# Nanobody swaps against the RuBisCO chaperone RbcX

The target is the RuBisCO chaperone RbcX from Gloeobacterales.

Target sequence: MDLKAITKATAKVLVSYLTYQAVRVVLDQLRETDPQRAIWFNQFSTAKTLQDGEAYLRELVAVDPALAMRVMTVREHLAEQVADFLPELVRTGVQQSNMDHRRQYIERTLQLESPAESEAETPND

Starting nanobody, numbered sequentially along the chain: EVQLVESGGGLVQAGESLRLSCAASGSTSNIFLNGWYRQPPGKQREGVAAIFTGDITVYAESVKGRFAISKANAKNTVYLQMNSLRPEDTAVYYCKVLSGLSVYWGQGTQVTVSS

All structures and outcomes here are computed, not measured, with each effect obtained by comparing predicted interfaces.

## Trial 1

The nanobody changes from N to W at position 30 and V to S at position 103. N30, in CDR1, hydrogen-bonds to target R24 and D28 and rests against V25, while V103, in CDR3, only grazes target H77 and Q81.

The variant ranks worse than the parent sequence, here the starting nanobody. No reliable pose emerges, though bulky tryptophan may be a poor substitute for a small hydrogen-bonding amide.

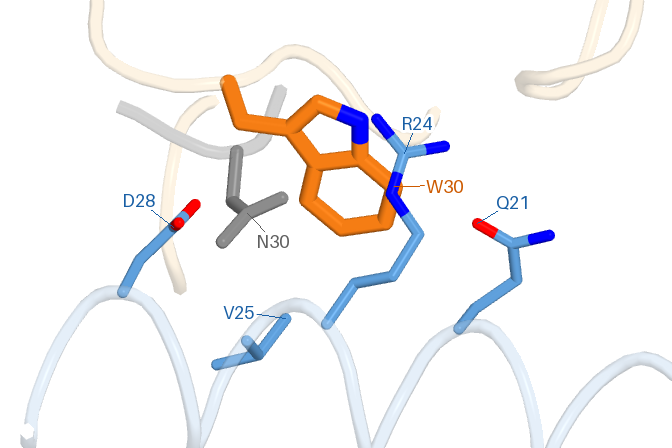
N to W at position 30 near target R24, V25 and D28, with the old side chain gray, the new one orange and target residues blue. The close-ups each come from a single predicted structure, whose polar contacts are dashed; the text counts only contacts that most of the models share.

## Trial 2

Two CDR2 swaps are combined: A to V at position 50 and F to S at position 52. A50 touches target F85, and F52 lies against V82, F85 and L89.

The pair is predicted to weaken binding greatly, and the pose is uncertain. Serine probably leaves this hydrophobic patch poorly covered, and valine may crowd target F85.

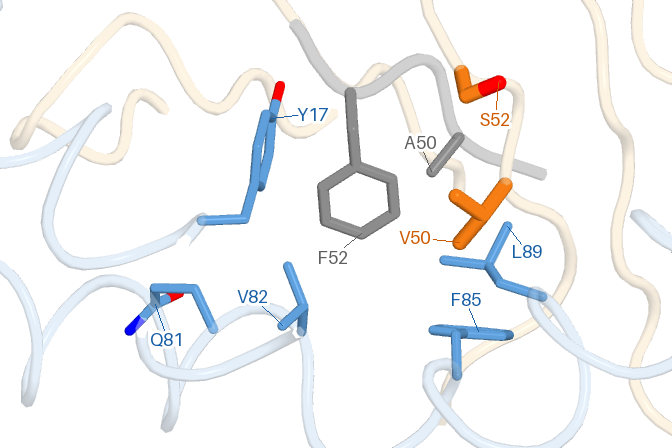
Swaps at positions 50 and 52 beside target V82, F85 and L89.

## Trial 3

The swaps are F to H at position 32, F to Y at position 52 and V to P at position 103. F32 sits among target Y17, L18, Q21, L78 and V82. F52 covers the F85 patch, and V103 is peripheral.

This combination ranks far worse, with no dependable pose. Adding polarity to both rings may be costly on a largely hydrophobic surface, and proline could distort CDR3.

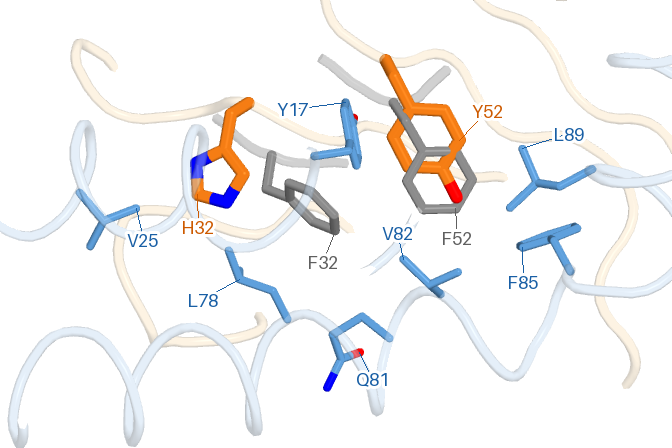
Swaps at positions 32 and 52, overlaid on the parent pose, near target Y17, L78, V82 and F85.

## Trial 4

This trial makes N to G at position 30, F to W at position 32 and T to D at position 53. N30 bonds to target R24 and D28, F32 nestles between Y17 and L78, and T53 hydrogen-bonds to Y17 and Q21.

Together they are predicted to weaken binding. Glycine cannot make asparagine's side-chain bonds, but without a trustworthy pose the cause remains open.

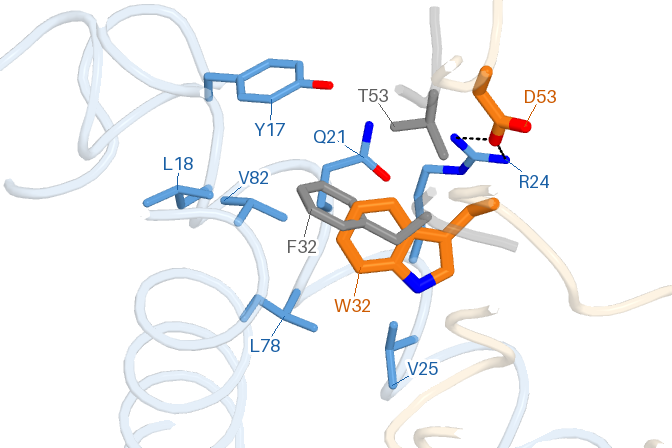
Swaps at positions 32 and 53 near target Y17, Q21, R24 and L78.

## Trial 5

The nanobody takes N to Y at position 30, F to M at position 52 and L to H at position 98. The original residues contact target R24 and D28, the F85 patch, and Q81, respectively.

The result ranks far worse and cannot be placed with confidence. Three separate contact areas change at once, so none can be singled out.

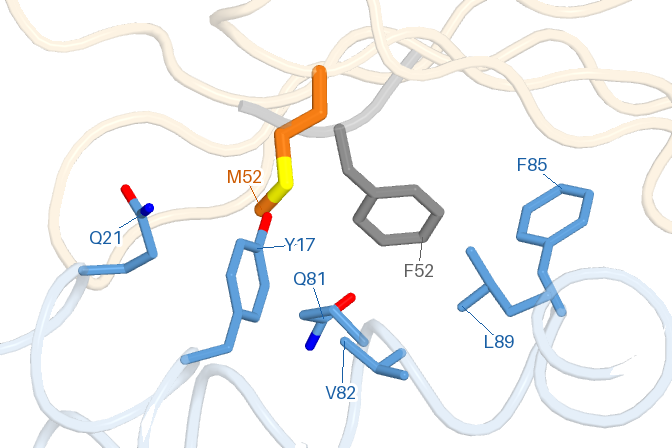
F to M at position 52, overlaid on the parent pose, near target V82, F85 and L89.

## Trial 6

Here the swaps are F to T at position 32, F to W at position 52 and T to Y at position 53. The phenylalanines flank target V82, and T53 bonds to target Y17 and Q21.

Predicted binding weakens sharply, and the pose is unresolved. Threonine may underfill the space at position 32, while two enlarged neighbours could crowd CDR2.

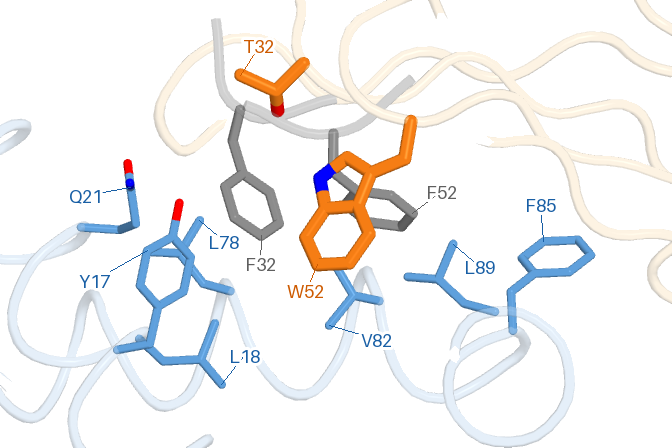
Swaps at positions 32 and 52 near target Y17, L78, V82 and F85.

## Trial 7

F to M at position 52 is paired with V to I at position 58. Both original residues touch target F85 and L89, with F52 also reaching V82 and V58 reaching E88.

The ranking is essentially unchanged, and the parent sequence stays. M52 meets target Y17 and V82, and I58 meets F85 and L86. Both remain hydrophobic, which probably explains the tolerance and suggests that methionine alone did not cause the drop in trial 5.

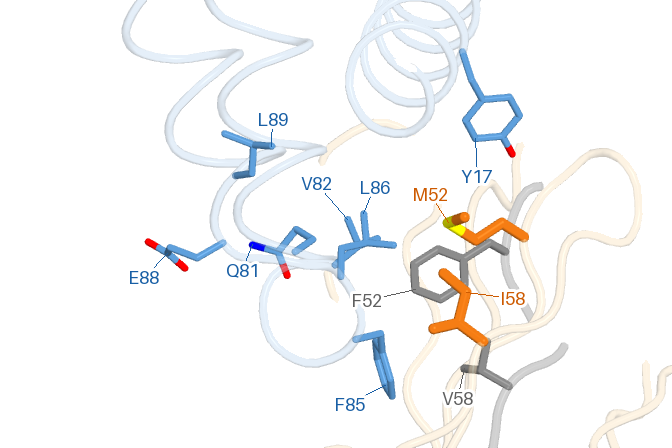
Swaps at positions 52 and 58 near target Y17, V82, F85 and L86.

## Trial 8

The swaps are V to Y at position 58, Y to R at position 59 and G to P at position 100. V58 lies against target F85, E88 and L89. Y59 only brushes target E88, as G100 does V25.

The variant ranks far worse, and no firm pose is found. Proline might restrict the CDR3 backbone, but the contacts offer no explanation.

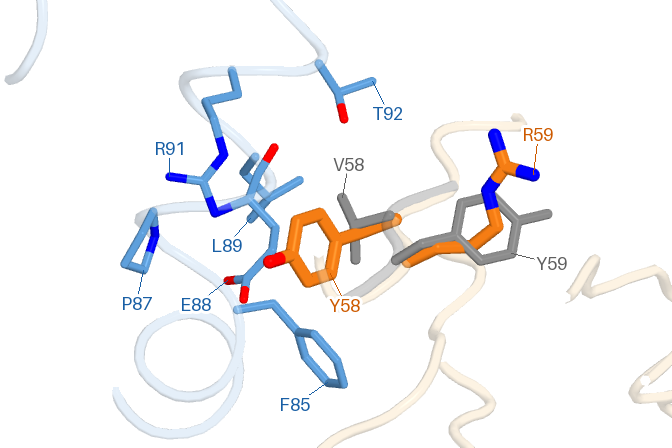
Swaps at positions 58 and 59, overlaid on the parent pose, near target F85, E88 and L89.

## Trial 9

This trial combines F to L at position 32 with L to E at position 101. F32 occupies the site around target L18 and L78. L101 touches target V25 and V74, and its backbone bonds to H77.

Predicted binding stays about level, so neither swap is kept. L32 retains its neighbours except target L18, while E101 exchanges the V25 contact for a hydrogen bond to Q29. Nanobody K96 loses its salt bridge to target D84, and K64 gains one to E88. Gains and losses appear to cancel.

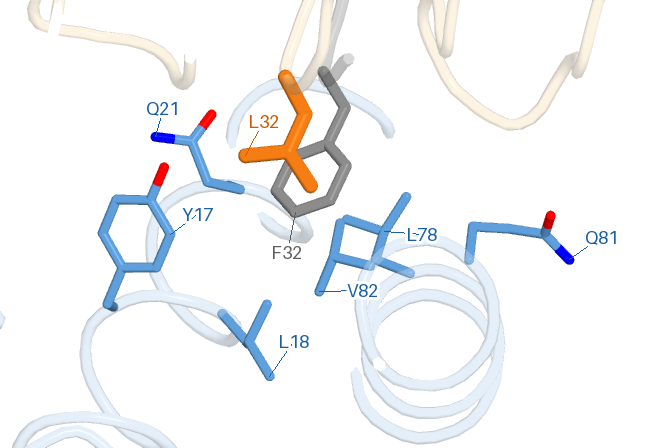
F to L at position 32 among target Y17, L18, Q21, L78 and V82.

## Trial 10

The swaps are N to Q at position 30, I to M at position 56 and Y to W at position 59. N30 bonds to target R24 and D28, I56 touches Y17, and Y59 skims E88.

They rank worse, leaving the pose in doubt. Glutamine's extra length may misplace the amide, although its effect is not isolated.

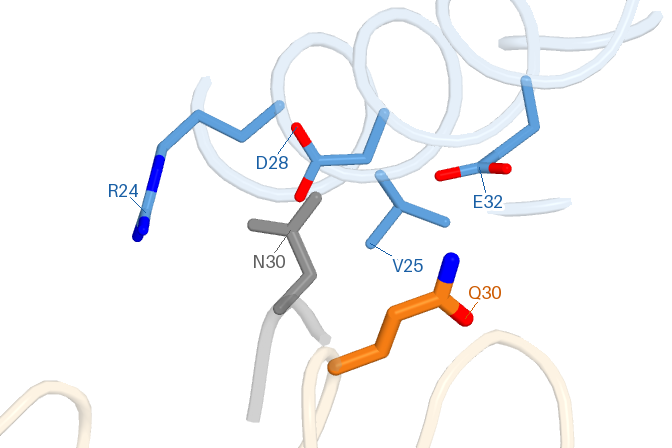
N to Q at position 30, overlaid on the parent pose, near target R24, V25 and D28.

## Trial 11

The nanobody receives F to W at position 32, G to N at position 54 and V to Y at position 58. F32 fills the site between target Y17 and L78, G54 has no steady partner, and V58 touches target F85, E88 and L89.

The set is predicted to strengthen binding greatly and becomes the parent sequence. The pose shifts. W32 keeps all of phenylalanine's neighbours and adds a backbone hydrogen bond to target Y17, a residue that N54 and F52 now also touch. F52 leaves target F85, which L33 and Y58 cover.

Closer packing around target Y17 plausibly drives the gain. W32 and Y58 each appeared in a poorer variant earlier, so the accompanying swaps evidently matter.

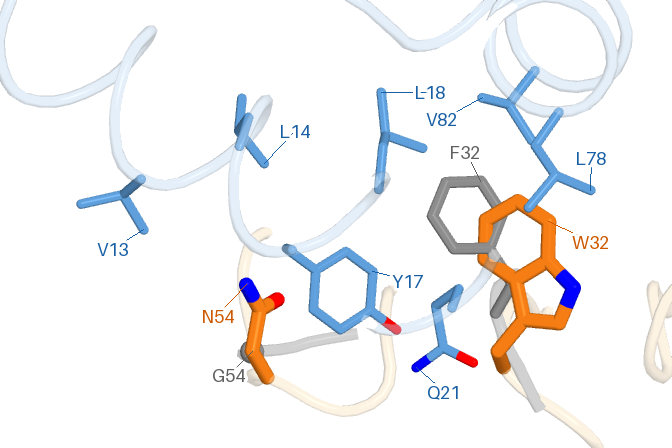
Swaps at positions 32 and 54, with the old binder laid onto the new pose, near target Y17, L18 and L78.

## Trial 12

The swaps are N to S at position 30, W to F at position 32 and Y to I at position 58. N30 now bonds only to target D28, W32 spans Y17 to V82, and Y58 rests on F85.

The variant ranks worse. S30 has no lasting contact and F32 misses target L18 and V82, though I58 still reaches F85. Reduced contact from CDR1 is a likely cause.

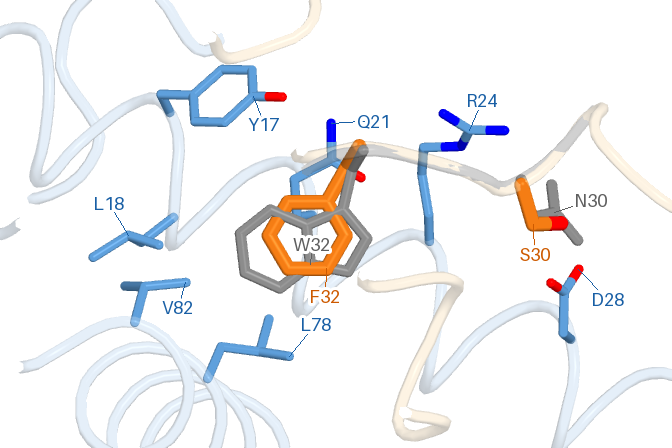
Swaps at positions 30 and 32 near target Y17, L18, D28 and V82.

## Trial 13

W to L at position 32 accompanies K to S at position 96. W32 contacts target Y17, L18, Q21, L78 and V82, and K96 bonds to the backbone of Q81.

This pair is predicted to weaken binding greatly. L32 keeps the backbone bond to target Y17 but otherwise touches only Q21, and S96 finds no stable partner. Leucine was tolerated in trial 9, so the shifted pose may demand a larger residue, or losing the lysine's reach may dominate.

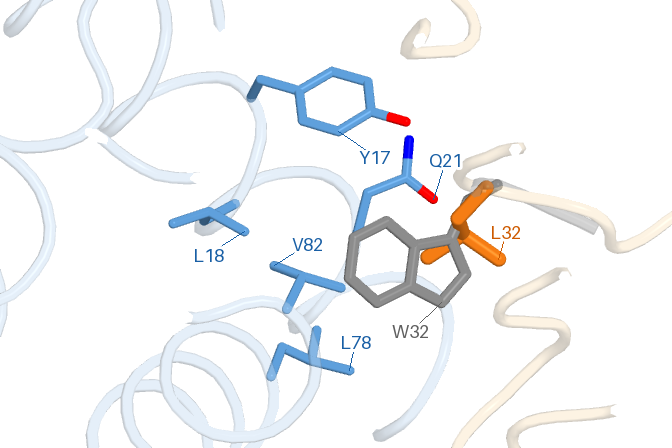
W to L at position 32 among target Y17, L18, Q21, L78 and V82.

## Trial 14

This trial makes A to V at position 50, L to E at position 98 and G to Y at position 100. A50 meets target F85, L98 lies on Q81 and V82, and G100 grazes V25 and L78.

The combination ranks far worse and yields no credible pose. A charge beside hydrophobic target V82 may be unfavorable, and V50 could again be too large.

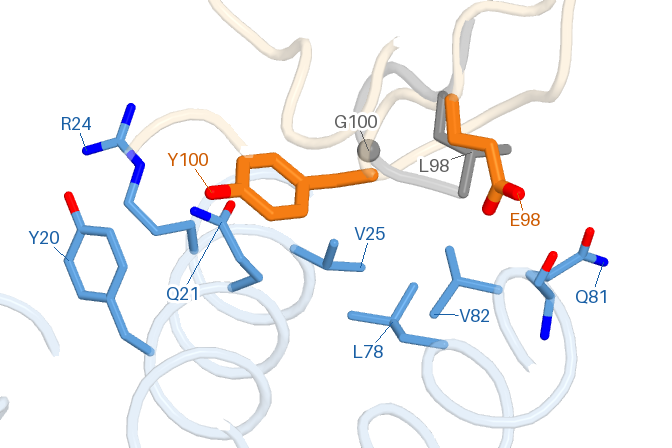
Swaps at positions 98 and 100, overlaid on the parent pose, near target V25, L78, Q81 and V82.

## Trial 15

The swaps are W to I at position 32, T to M at position 53 and I to M at position 56. W32 fills its site around target L78, T53 hydrogen-bonds to Y17, and I56 touches L14.

Binding is predicted to weaken. I32 loses target L18 and V82, M53 replaces a side-chain hydrogen bond to Y17 with packing, and M56 touches V13 and L14. The first two changes probably outweigh the added contact.

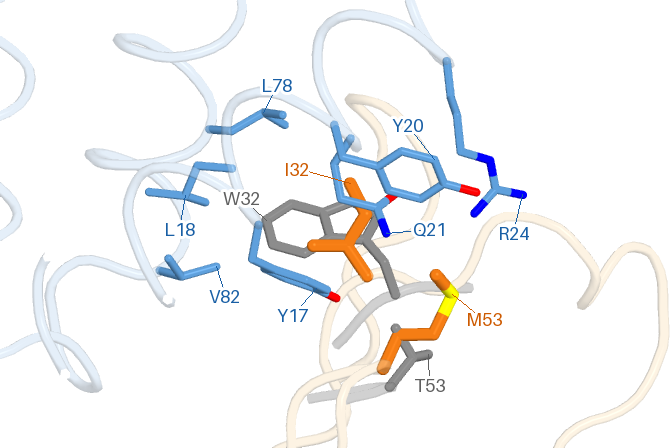
Swaps at positions 32 and 53 near target Y17, L18, Q21 and V82.

## Trial 16

The nanobody changes from W to F at position 32, N to G at position 54 and Y to I at position 58. W32 and N54 both engage target Y17, and Y58 touches F85.

The variant ranks far worse, and the pose moves. F32 keeps its packing but loses the backbone bond to target Y17, from which G54 and F52 also disengage. I58 touches target F85 and L89. Trial 12 shared two of these swaps but kept N54 and fell less, hinting that N54 supports the arrangement around Y17.

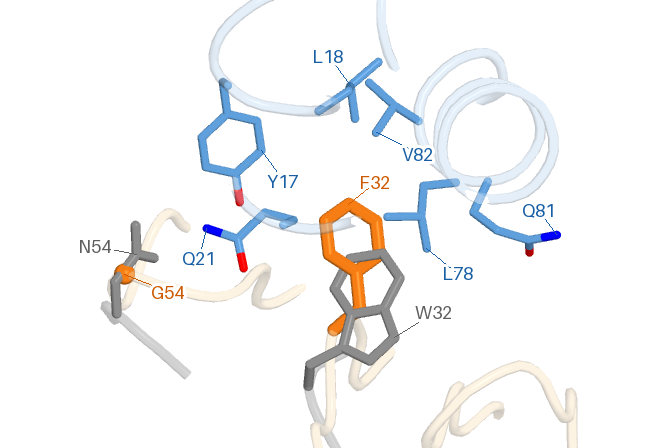
Swaps at positions 32 and 54, with the old binder laid onto the new pose, near target Y17, L18 and L78.

## Trial 17

L to F at position 33 is combined with T to D at position 53. L33 lies against target V82 and F85, and T53 hydrogen-bonds to Y17.

The pair ranks better and is carried forward. F33 covers the same residues with a broader ring, while D53 bonds to target Y17 and Q21 and forms a salt bridge with R24. Either could contribute, since aromatic bulk suits the first patch and negative charge the second. Nanobody G47 gains a backbone bond to target D84 as Y37 loses its bond there.

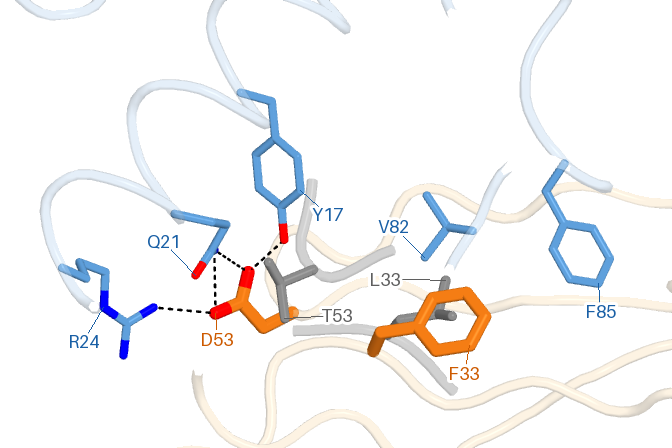
Swaps at positions 33 and 53 near target Y17, Q21, R24, V82 and F85.

## Trial 18

The swaps are I to M at position 56, Y to L at position 58 and G to M at position 100. I56 now lacks a steady contact, Y58 touches target L14 and F85, and G100 barely reaches V25 and L78.

These are predicted to strengthen binding, and all three are kept. M56 lies on target L14 and Y17, L58 retains F85, and M100 extends across R24, V25 and D28. The flexible methionines probably cover surface that was underused, though their shares cannot be separated.

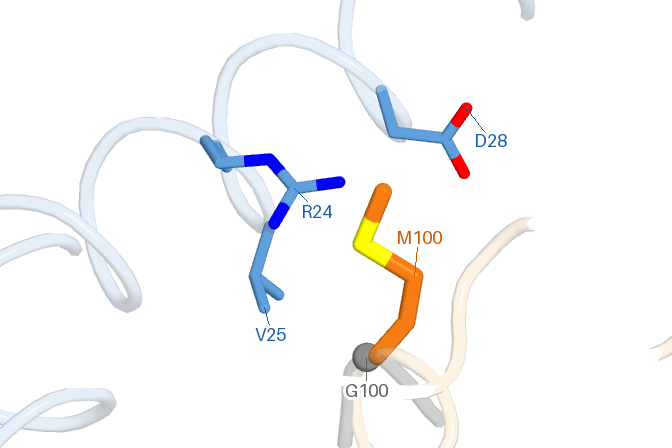
G to M at position 100 beside target R24, V25 and D28.

## Final design

The trial 18 variant is the best overall. It ranks far better than the start, and its interface is predicted with confidence.

Final sequence: EVQLVESGGGLVQAGESLRLSCAASGSTSNIWFNGWYRQPPGKQREGVAAIFDNDMTLYAESVKGRFAISKANAKNTVYLQMNSLRPEDTAVYYCKVLSMLSVYWGQGTQVTVSS

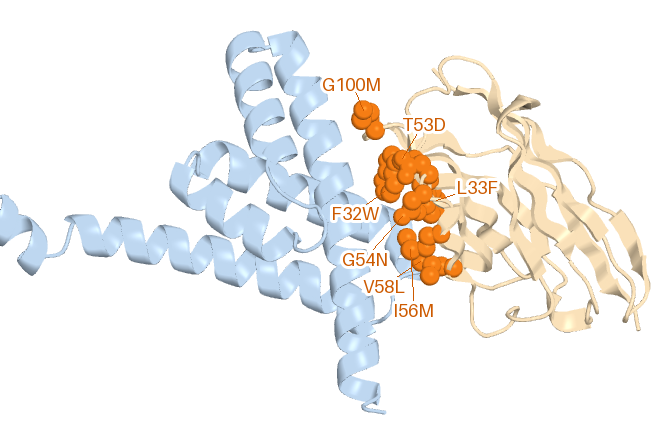
The final complex, with the target pale blue, the nanobody pale orange and side chains that differ from the start as orange spheres.

## What the predictions favor

The predictions favor a binder that surrounds target Y17. Nanobody W32 supplies a large aromatic ring that also reaches target Q21 and L78, with F52, N54 and M56 packing on Y17 alongside it. An acidic residue at position 53 complements target Y17, Q21 and R24.

Target V82 and F85 call for hydrophobic cover, provided by aromatic F33 and Y37, small A50 and a residue such as leucine at position 58. In CDR3, a long lysine at position 96 bonds to target Q81, L98 packs beside it, and nonpolar M100 and L101 cover target V25.

The predictions discourage shrinking W32, returning N54 to glycine, shortening K96, enlarging A50, adding polarity at positions 52 or 98, and placing proline in CDR3. Every variant that replaces N30 also ranks lower, although N30 has no steady contact in the final model. Because all swaps were tested in groups, these preferences are inferences that may depend on the surrounding sequence.